# Mutating a minibinder against a tetracyclin repressor-like domain

The target was the Tetracyclin repressor-like C-terminal domain-containing protein from the Chryseobacterium group.

Target sequence: MKNTELTQEIILDLYSKYVLRNNKKPLNVFTFCDDHGISEAEFYSFYANFDQLEADYLKFFMDQSMLLITAEENYYHEHPKTKLLSFYYTFFEQLTLNRSLVIYLIASDKNNLDNLKKLWSLKKEFQLFIKSLNISEPLMDNVNERMEKMERYKNKGIEELYWGHFMATLKFWLDDTSPNFEKTDIFIEKSVDTSFELFEIKPLKKLIDLGKFLFNEKVKNK

Starting binder sequence: QRRFFFSLDDEEVAQQFRQRLRARLRRRRNGDDDDDDVSDDLVAAFLFASAFFAERSGGRNPFLRRFARRIARILARFLRRRRRRRRRR

Modelled complex:
Amino acid sequence: MKNTELTQEIILDLYSKYVLRNNKKPLNVFTFCDDHGISEAEFYSFYANFDQLEADYLKFFMDQSMLLITAEENYYHEHPKTKLLSFYYTFFEQLTLNRSLVIYLIASDKNNLDNLKKLWSLKKEFQLFIKSLNISEPLMDNVNERMEKMERYKNKGIEELYWGHFMATLKFWLDDTSPNFEKTDIFIEKSVDTSFELFEIKPLKKLIDLGKFLFNEKVKNK
Amino acid sequence: QRRFFFSLDDEEVAQQFRQRLRARLRRRRNGDDDDDDVSDDLVAAFLFASAFFAERSGGRNPFLRRFARRIARILARFLRRRRRRRRRR
Repeated sequence: MKNTELTQEIILDLYSKYVLRNNKKPLNVFTFCDDHGISEAEFYSFYANFDQLEADYLKFFMDQSMLLITAEENYYHEHPKTKLLSFYYTFFEQLTLNRSLVIYLIASDKNNLDNLKKLWSLKKEFQLFIKSLNISEPLMDNVNERMEKMERYKNKGIEELYWGHFMATLKFWLDDTSPNFEKTDIFIEKSVDTSFELFEIKPLKKLIDLGKFLFNEKVKNK
Repeated sequence: QRRFFFSLDDEEVAQQFRQRLRARLRRRRNGDDDDDDVSDDLVAAFLFASAFFAERSGGRNPFLRRFARRIARILARFLRRRRRRRRRR
């Protein structure tokens, strides 16, 4: 009979059960592995130490949420707002199902530096997701380097805005005491709807398109 | 033992998550806005904080500055509406 192949999911599950029962890290990697019938070499193939494991745990939840929502073909045809809502609802439902673990990972540490490390490990992946949504139309695709630089500033601004929103939503969820954390679902709906209205790019794009049209008219008349 | 997170290898669990997701996406906001536990003022305050944080971390970005001004106007509008309601009571 063949043993189950060790995976990232299995190590994370074993680790979470340990820290929830003991409210602290295992004594060392050897003891943790020996207690669970896994080799240190297998553990080190995924993580160098428990600090790295904890820093990457929220990233694992984010990865799983992305896999779930993108596995359906219909996802790719949805409006960017629907895609963002789908991610937020899925990710925060997964956090809620694991609330004790998430509180242990990000709220129990007396040192804000460790909490920042765990949150910063998410930022790049989350901002790549925001970039993939194409929330705003390109300002101009076939123009000089200066317009490409403006497009980069716009895209970077949108990525930072939604990263700030993600962090605010996480804070809201941490403080939520409502039954089934229903207030977080309401906050996600309202704040994402409002963010698309507030950060609407269409009026800006229309102004840029008008400026481009007027510039081309002046060039043609010369 | 049961895992604490979902996996694509467990299709039944994945389908349950998708069912709840679809229900959330179809859900319409019900009831009176005044009775809502998540007020428009609270949402506006969080979005203002999000834009303020993004402006500080994003450096000199003219698009961030424009968004922050729009949020400030909306927040000011909410505060004026709130003062008018209190005066009517």

Every structure and outcome described here came from computed predictions, and none was measured.

Round 1. Owing to Arg24Gln/Arg27Leu/Leu64Phe/Ile71Val, the predicted complex weakened greatly. The binder could no longer be placed reliably. Arg24, in its first helix, had lain against target Tyr89 and formed salt bridges with Glu93 and Asp185. Neutral glutamine cannot pair charges, a plausible cause, although the mutations also altered binder Leu64 and Ile71, which had packed against target Leu161 and Leu198, respectively.

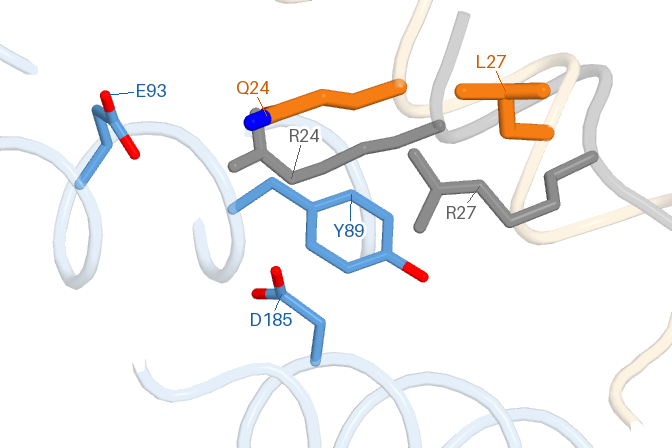
Arg24Gln/Arg27Leu near target Tyr89, Glu93 and Asp185, with old side chains gray, new ones orange and target residues blue. Each close-up shows one of several predicted models, with close polar atoms joined by dashes; the text follows the consensus of the predictions, so the two can differ.

Round 2. Following Ala14Asp/Val38Thr/Phe53Met, the binder was predicted to bind more weakly. Its loop residue Val38 had packed against target Lys183, Ile186 and Phe187, with a backbone hydrogen bond to Lys190. Threonine kept none of this, perhaps because its hydroxyl suited the greasy site poorly. Asp14 made no lasting contact, and Met53 shifted from target Met167 to Gly164.

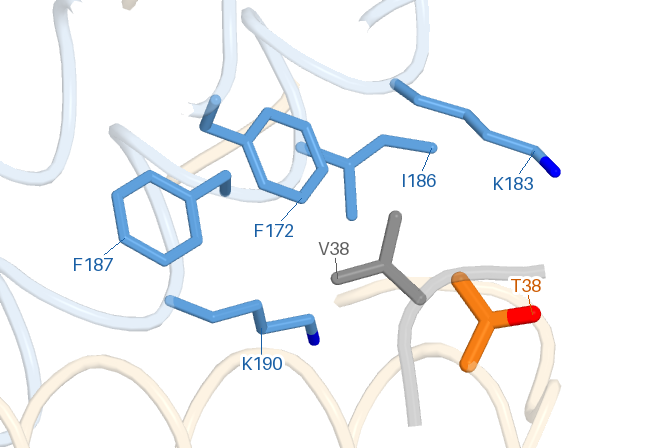
Val38Thr with target Phe172, Lys183, Ile186, Phe187 and Lys190.

Round 3. Asp33Ser/Asp34Asn/Asp37Leu/Ile74Arg was evaluated and gave far stronger predicted binding, becoming the working design. In the binder's acidic loop, Ser33 gained a hydrogen bond to target Glu189, while Leu37 packed against Glu182 and Ile186 instead of Lys183. Removing negative charge near target glutamates probably helped, though no mutation was tested alone. Arg74, like the isoleucine before it, only grazed target Leu198.

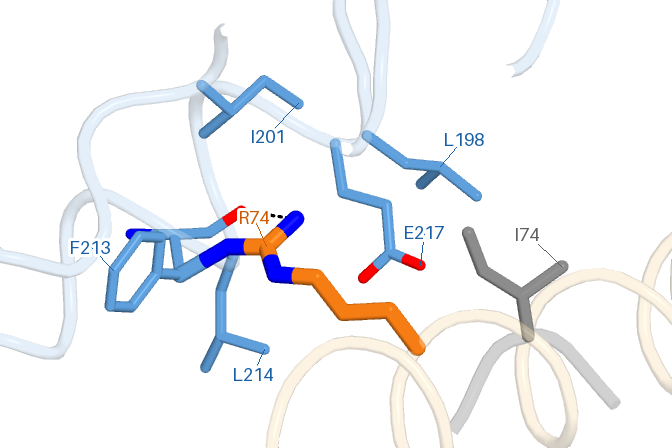
Ile74Arg with target Leu198, Ile201, Phe213, Leu214 and Glu217.

Round 4. For Phe5Thr/Ala51Tyr/Arg81Tyr, predicted binding was about on par with the working design, which was retained. Phe5, near the binder's N-terminus, had touched a broad target patch including Tyr57, Phe60 and Phe61. Threonine kept only Tyr57 and a backbone hydrogen bond to Asn98. Binder Tyr51 settled against target Leu161, and Tyr81 made no contact. Either the phenylalanine mattered little or gains offset its loss.

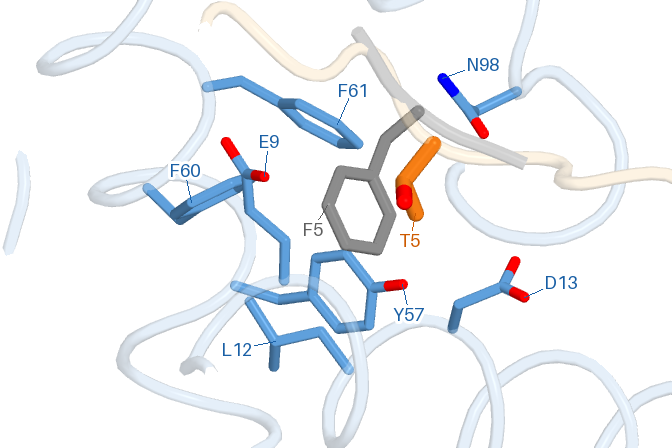
Phe5Thr with target Tyr57, Phe60, Phe61 and Asn98.

Round 5. The binder was modified through Leu25Trp/Val38Tyr/Phe63Tyr, and its predicted affinity fell sharply. No dependable pose emerged. Binder Leu25 had fitted against target Thr82 and Tyr89, Val38 among Phe172, Ile186 and Phe187, and Phe63 against Tyr153. Every replacement was larger, so crowding was a reasonable but unconfirmed explanation.

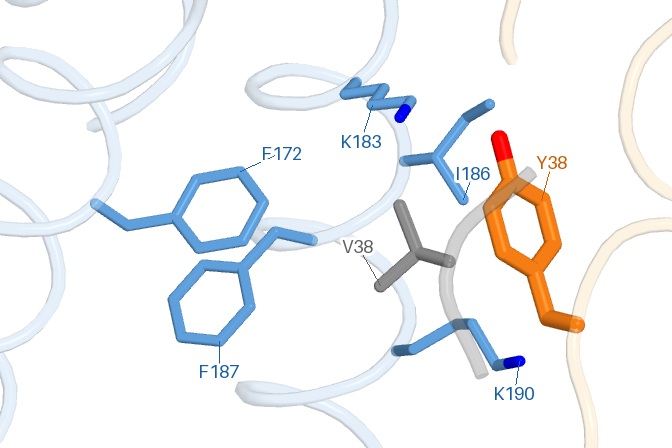
Val38Tyr laid onto the earlier design's pose, with target Phe172, Ile186 and Phe187.

Round 6. Arg24Tyr/Ser33Gln/Leu42Tyr appeared, in the prediction, to render the binder far less potent. Its position on the target became uncertain. As in round 1, the binder lost the charge that paired with target Glu93 and Asp185. However, it also lost Ser33, the partner of target Glu189, and gained bulk where Leu42 had met target Phe172.

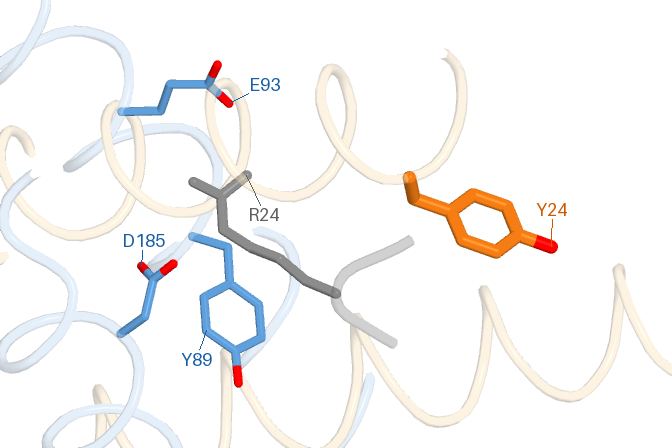
Arg24Tyr laid onto the earlier design's pose, with target Tyr89, Glu93 and Asp185.

Round 7. Owing to Phe5Asn/Phe6Thr/Asp35Thr, the predicted complex strengthened, and this became the working design. Binder Asp35 had sat close to the like charge of target Glu189. Threonine removed that repulsion, kept the backbone hydrogen bond to target Lys190 and added packing against it. Asn5 and Thr6 surrendered nearly all the phenylalanines' contacts, suggesting that those rings were dispensable.

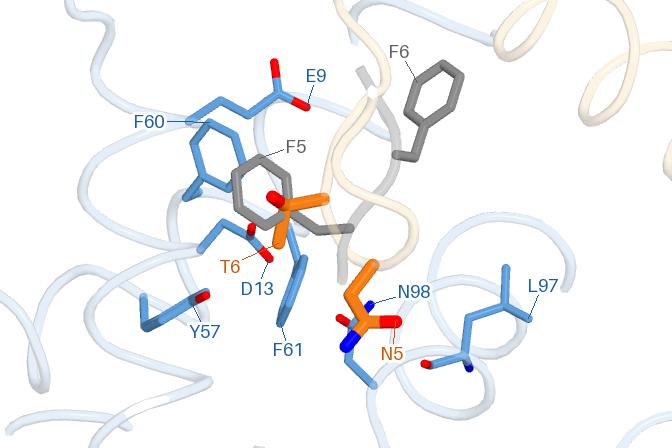
Phe5Asn/Phe6Thr with target Tyr57, Phe60, Phe61, Leu97 and Asn98.

Round 8. Following Ser7Gly/Asp9Ser/Arg24Lys, the binder was predicted to bind more weakly. Its Lys24 preserved the packing on target Tyr89 and the salt bridges with Glu93 and Asp185, consistent with positive charge holding the pose. Gly7 lost a backbone hydrogen bond to target Glu9, while Ser9 removed a repulsion from it. Hydrogen bonds to target Tyr153 and Glu160 also disappeared, so the decline could not be assigned to lysine.

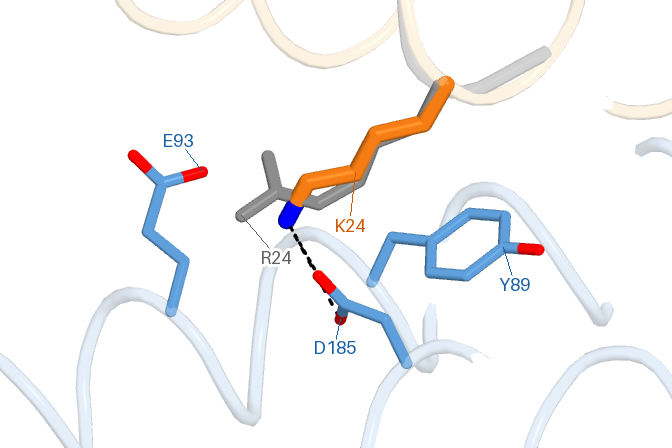
Arg24Lys with target Tyr89, Glu93 and Asp185.

Round 9. Arg20Lys/Arg24Met/Leu25Val was evaluated and gave far weaker predicted binding. The model found no convincing arrangement. These residues of the first helix had together covered target Thr82, Tyr89, Glu93 and Asp185. Lysine conserved the charge at binder position 20, but methionine offered length without charge at 24, and valine shortened the reach at 25.

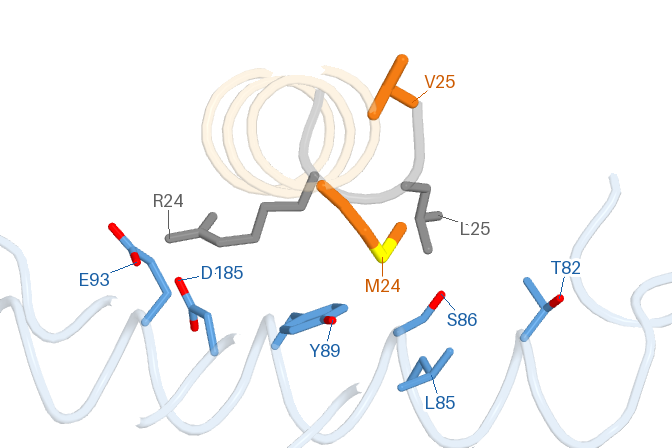
Arg24Met/Leu25Val with target Thr82, Tyr89, Glu93 and Asp185.

Round 10. For Ala14Phe/Leu21Ser/Phe63Leu, predicted binding was much looser than in the working design. Binder Leu21 had packed against target Ser86 and Tyr89, whereas serine only brushed the surface. In the third helix, Leu63 met target Tyr153 instead of Lys154, Gly157 and Ile158. These losses of nonpolar bulk apparently outweighed the new packing of Phe14 against target Leu68 and Ala71.

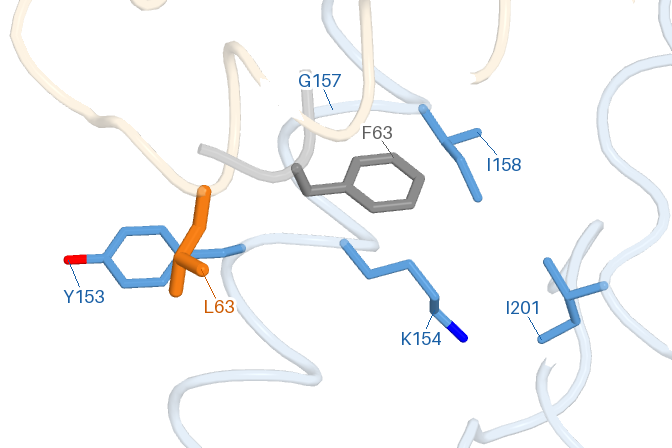
Phe63Leu with target Tyr153, Lys154, Gly157 and Ile158.

Round 11. The binder was modified through Leu42Arg/Ser50Ala/Ala68Leu, and its predicted affinity rose, making this the working design. Ala50, in the second helix, lost serine's hydrogen bond but stayed against target Gly164 and His165; alanine favors helices and suits close packing. Arg42 kept contact with target Phe172 despite the nearby positive Lys183, and binder Leu68 made no contact. Elsewhere, binder Arg74 gained a salt bridge to target Glu197. Which mutation helped remained unresolved.

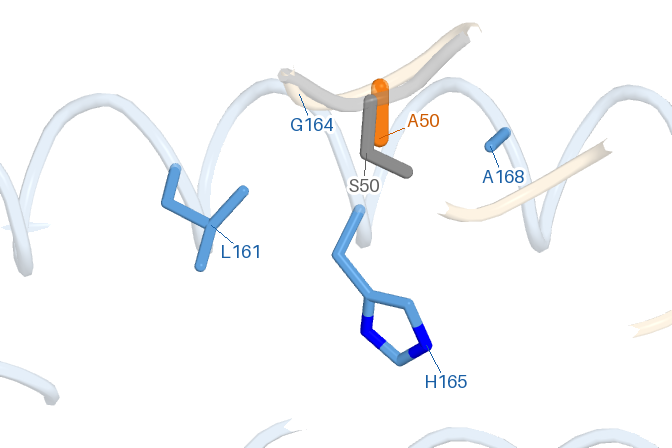
Ser50Ala with target Leu161, Gly164, His165 and Ala168.

Round 12. Leu21Ala/Arg42Gln/Phe46Gly/Phe63Gly appeared, in the prediction, to render the binder less potent. Its Phe46 had covered target Ala168, Phe172 and Phe187, and Phe63 had rested on Tyr153 and Lys154. Glycine, which lacks a side chain and tends to destabilize helices, scarcely reached either site. Ala21 and Gln42 likewise kept only glancing contacts.

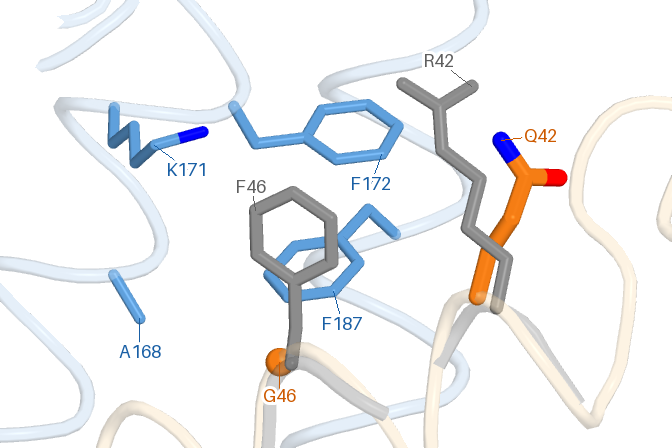
Phe46Gly/Arg42Gln with target Ala168, Lys171, Phe172 and Phe187.

Round 13. Owing to Arg2Lys/Phe46Gly/Phe63Gly, the predicted complex weakened. Binder position 2 had no lasting contact before or after, so this round nearly isolated the glycine pair. Both aromatic contacts were lost again, and neighboring Leu64 slipped off target Gly157 and Leu161. At least one of the phenylalanines therefore seemed important.

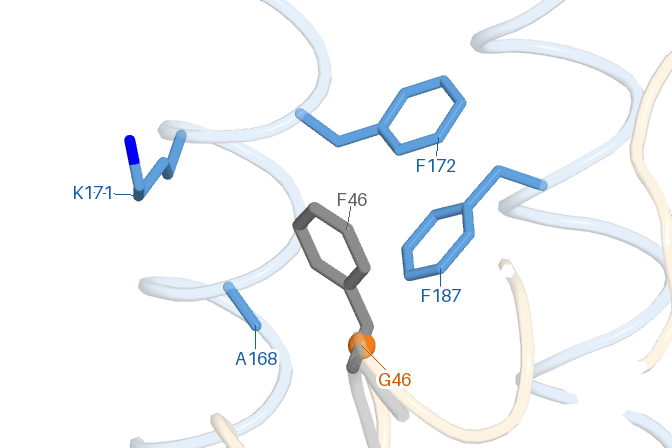
Phe46Gly with target Ala168, Lys171, Phe172 and Phe187.

Round 14. Following Phe17His/Phe53Arg/Arg74Tyr, the binder was predicted to bind more weakly. Its Phe17 had spanned target Leu68, Glu93, Gln94 and Leu97. The smaller, more polar histidine kept Leu68 and hydrogen-bonded to Thr90 but left the rest. Tyr74 traded the salt bridge with target Glu197 for packing on Ile201 and Pro203, while position 53 remained peripheral. Either trade could have been costly.

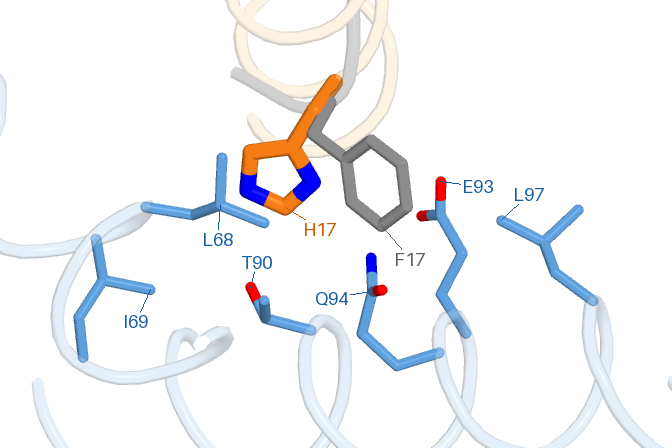
Phe17His with target Leu68, Thr90, Glu93, Gln94 and Leu97.

Round 15. Arg18Phe/Arg24Thr/Phe46Leu was evaluated and gave far weaker predicted binding. No trustworthy pose remained. The mutations removed the charges with which binder Arg18 engaged target Glu72 and Arg24 engaged Glu93 and Asp185, and they shrank the side chain facing target Phe172 and Phe187. Once again, a neutral position 24 accompanied loss of the pose.

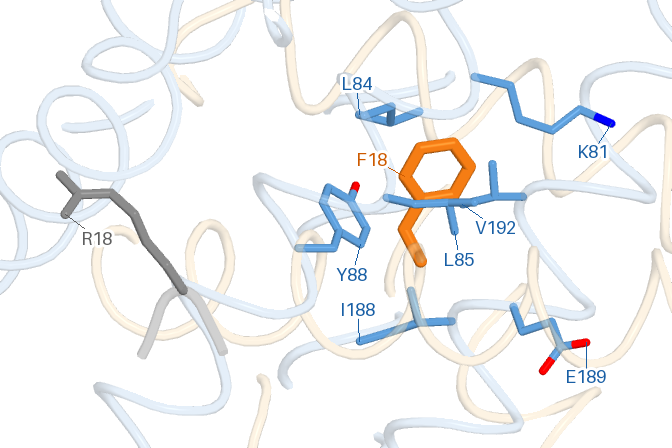
Arg18Phe laid onto the earlier design's pose, with target Lys81, Leu85, Tyr88 and Glu189.

Round 16. For Thr6His/Arg28His/Asn34Ile/Val38Ile, predicted binding was much looser than in the working design. Binder His28 replaced arginine's salt bridge to target Asp193 with a hydrogen bond. Ile34 lost a faint contact, and adjacent Thr35 let go of target Lys190. Yet Ile38 kept valine's contacts and added target Phe187, and His6 reached Leu97, so the contacts only partly explained so large a decline.

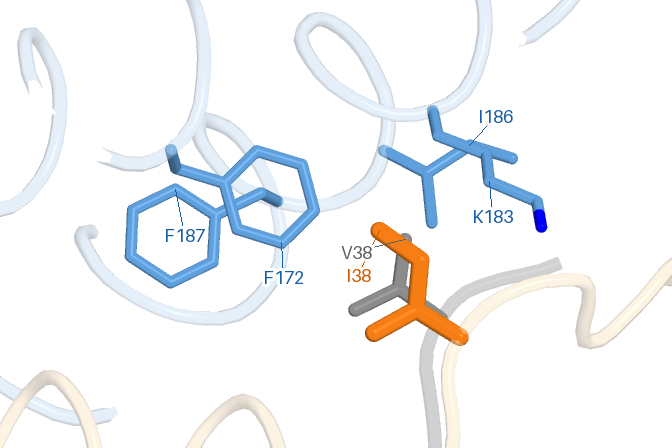
Val38Ile with target Phe172, Lys183, Ile186 and Phe187.

Round 17. The binder was modified through Leu8Tyr/Leu37Met/Leu47Gly, and its predicted affinity fell sharply. Tyr8 gained packing against target Gln64, Leu68 and Gln94, and Met37 kept leucine's contacts. Gly47, however, abandoned target Ser191 and Thr194. A gap beneath the binder's second helix, along with greater flexibility, was the likeliest cause.

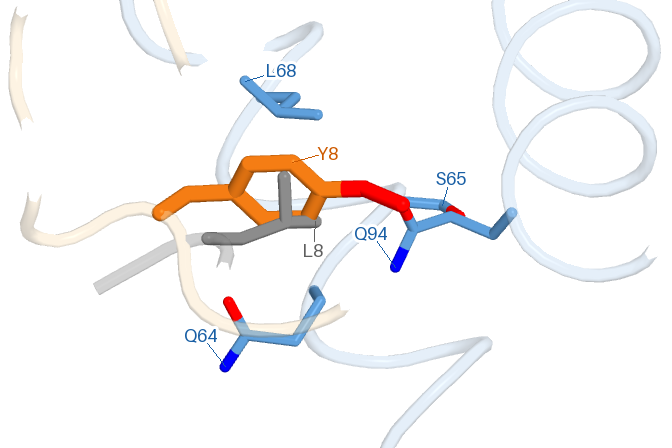
Leu8Tyr with target Gln64, Ser65, Leu68 and Gln94.

The best design was that of round 11, which also carried the mutations of rounds 3 and 7. It had a confidently modelled interface and was predicted to bind far better than the starting design.

Final binder sequence: QRRFNTSLDDEEVAQQFRQRLRARLRRRRNGDSNTDLVSDDRVAAFLFAAAFFAERSGGRNPFLRRFLRRIARRLARFLRRRRRRRRRR

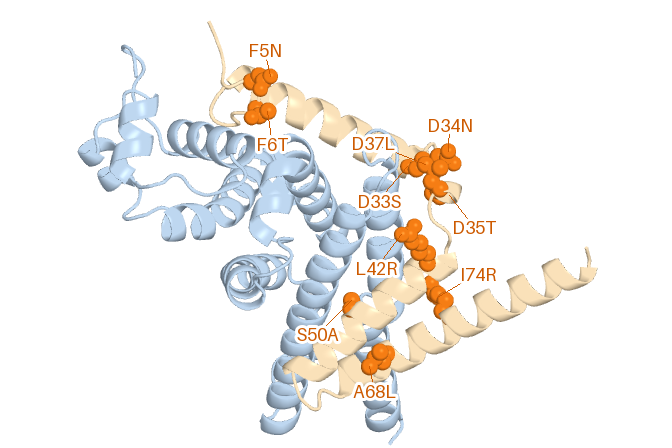
The final complex, with the target pale blue, the binder pale orange and side chains that differ from the start as orange spheres.

The predictions favored a binder whose first helix offered positive charge to the target's acidic residues: Arg18 and Arg22 to Glu72, Arg20 to Glu93, Arg28 to Asp193, and especially Arg24 to Glu93 and Asp185. Between these, binder Phe17, Leu21 and Leu25 supplied nonpolar packing around target Leu68 and Tyr89.

In the following loop, the predictions favored neutral residues at binder positions 33 to 35 and 37, near target Glu182 and Glu189, and a compact valine at 38. The later helices were best served by aromatic Phe46 against target Phe172 and Phe187, Leu47 against Ser191 and Thr194, small Ala50 against Gly164, and Phe63, Leu64 and Phe67 along the surface from Tyr153 to Phe199. Binder Arg70 and Arg74 paired with target Glu200 and Glu197.

Because mutations always came in groups, these preferences remained inferences. The predictions argued against neutralizing binder position 24, enlarging 25 and 38, crowding acidic residues near target Glu189, and cutting the helices' hydrophobic contacts back to glycine or serine.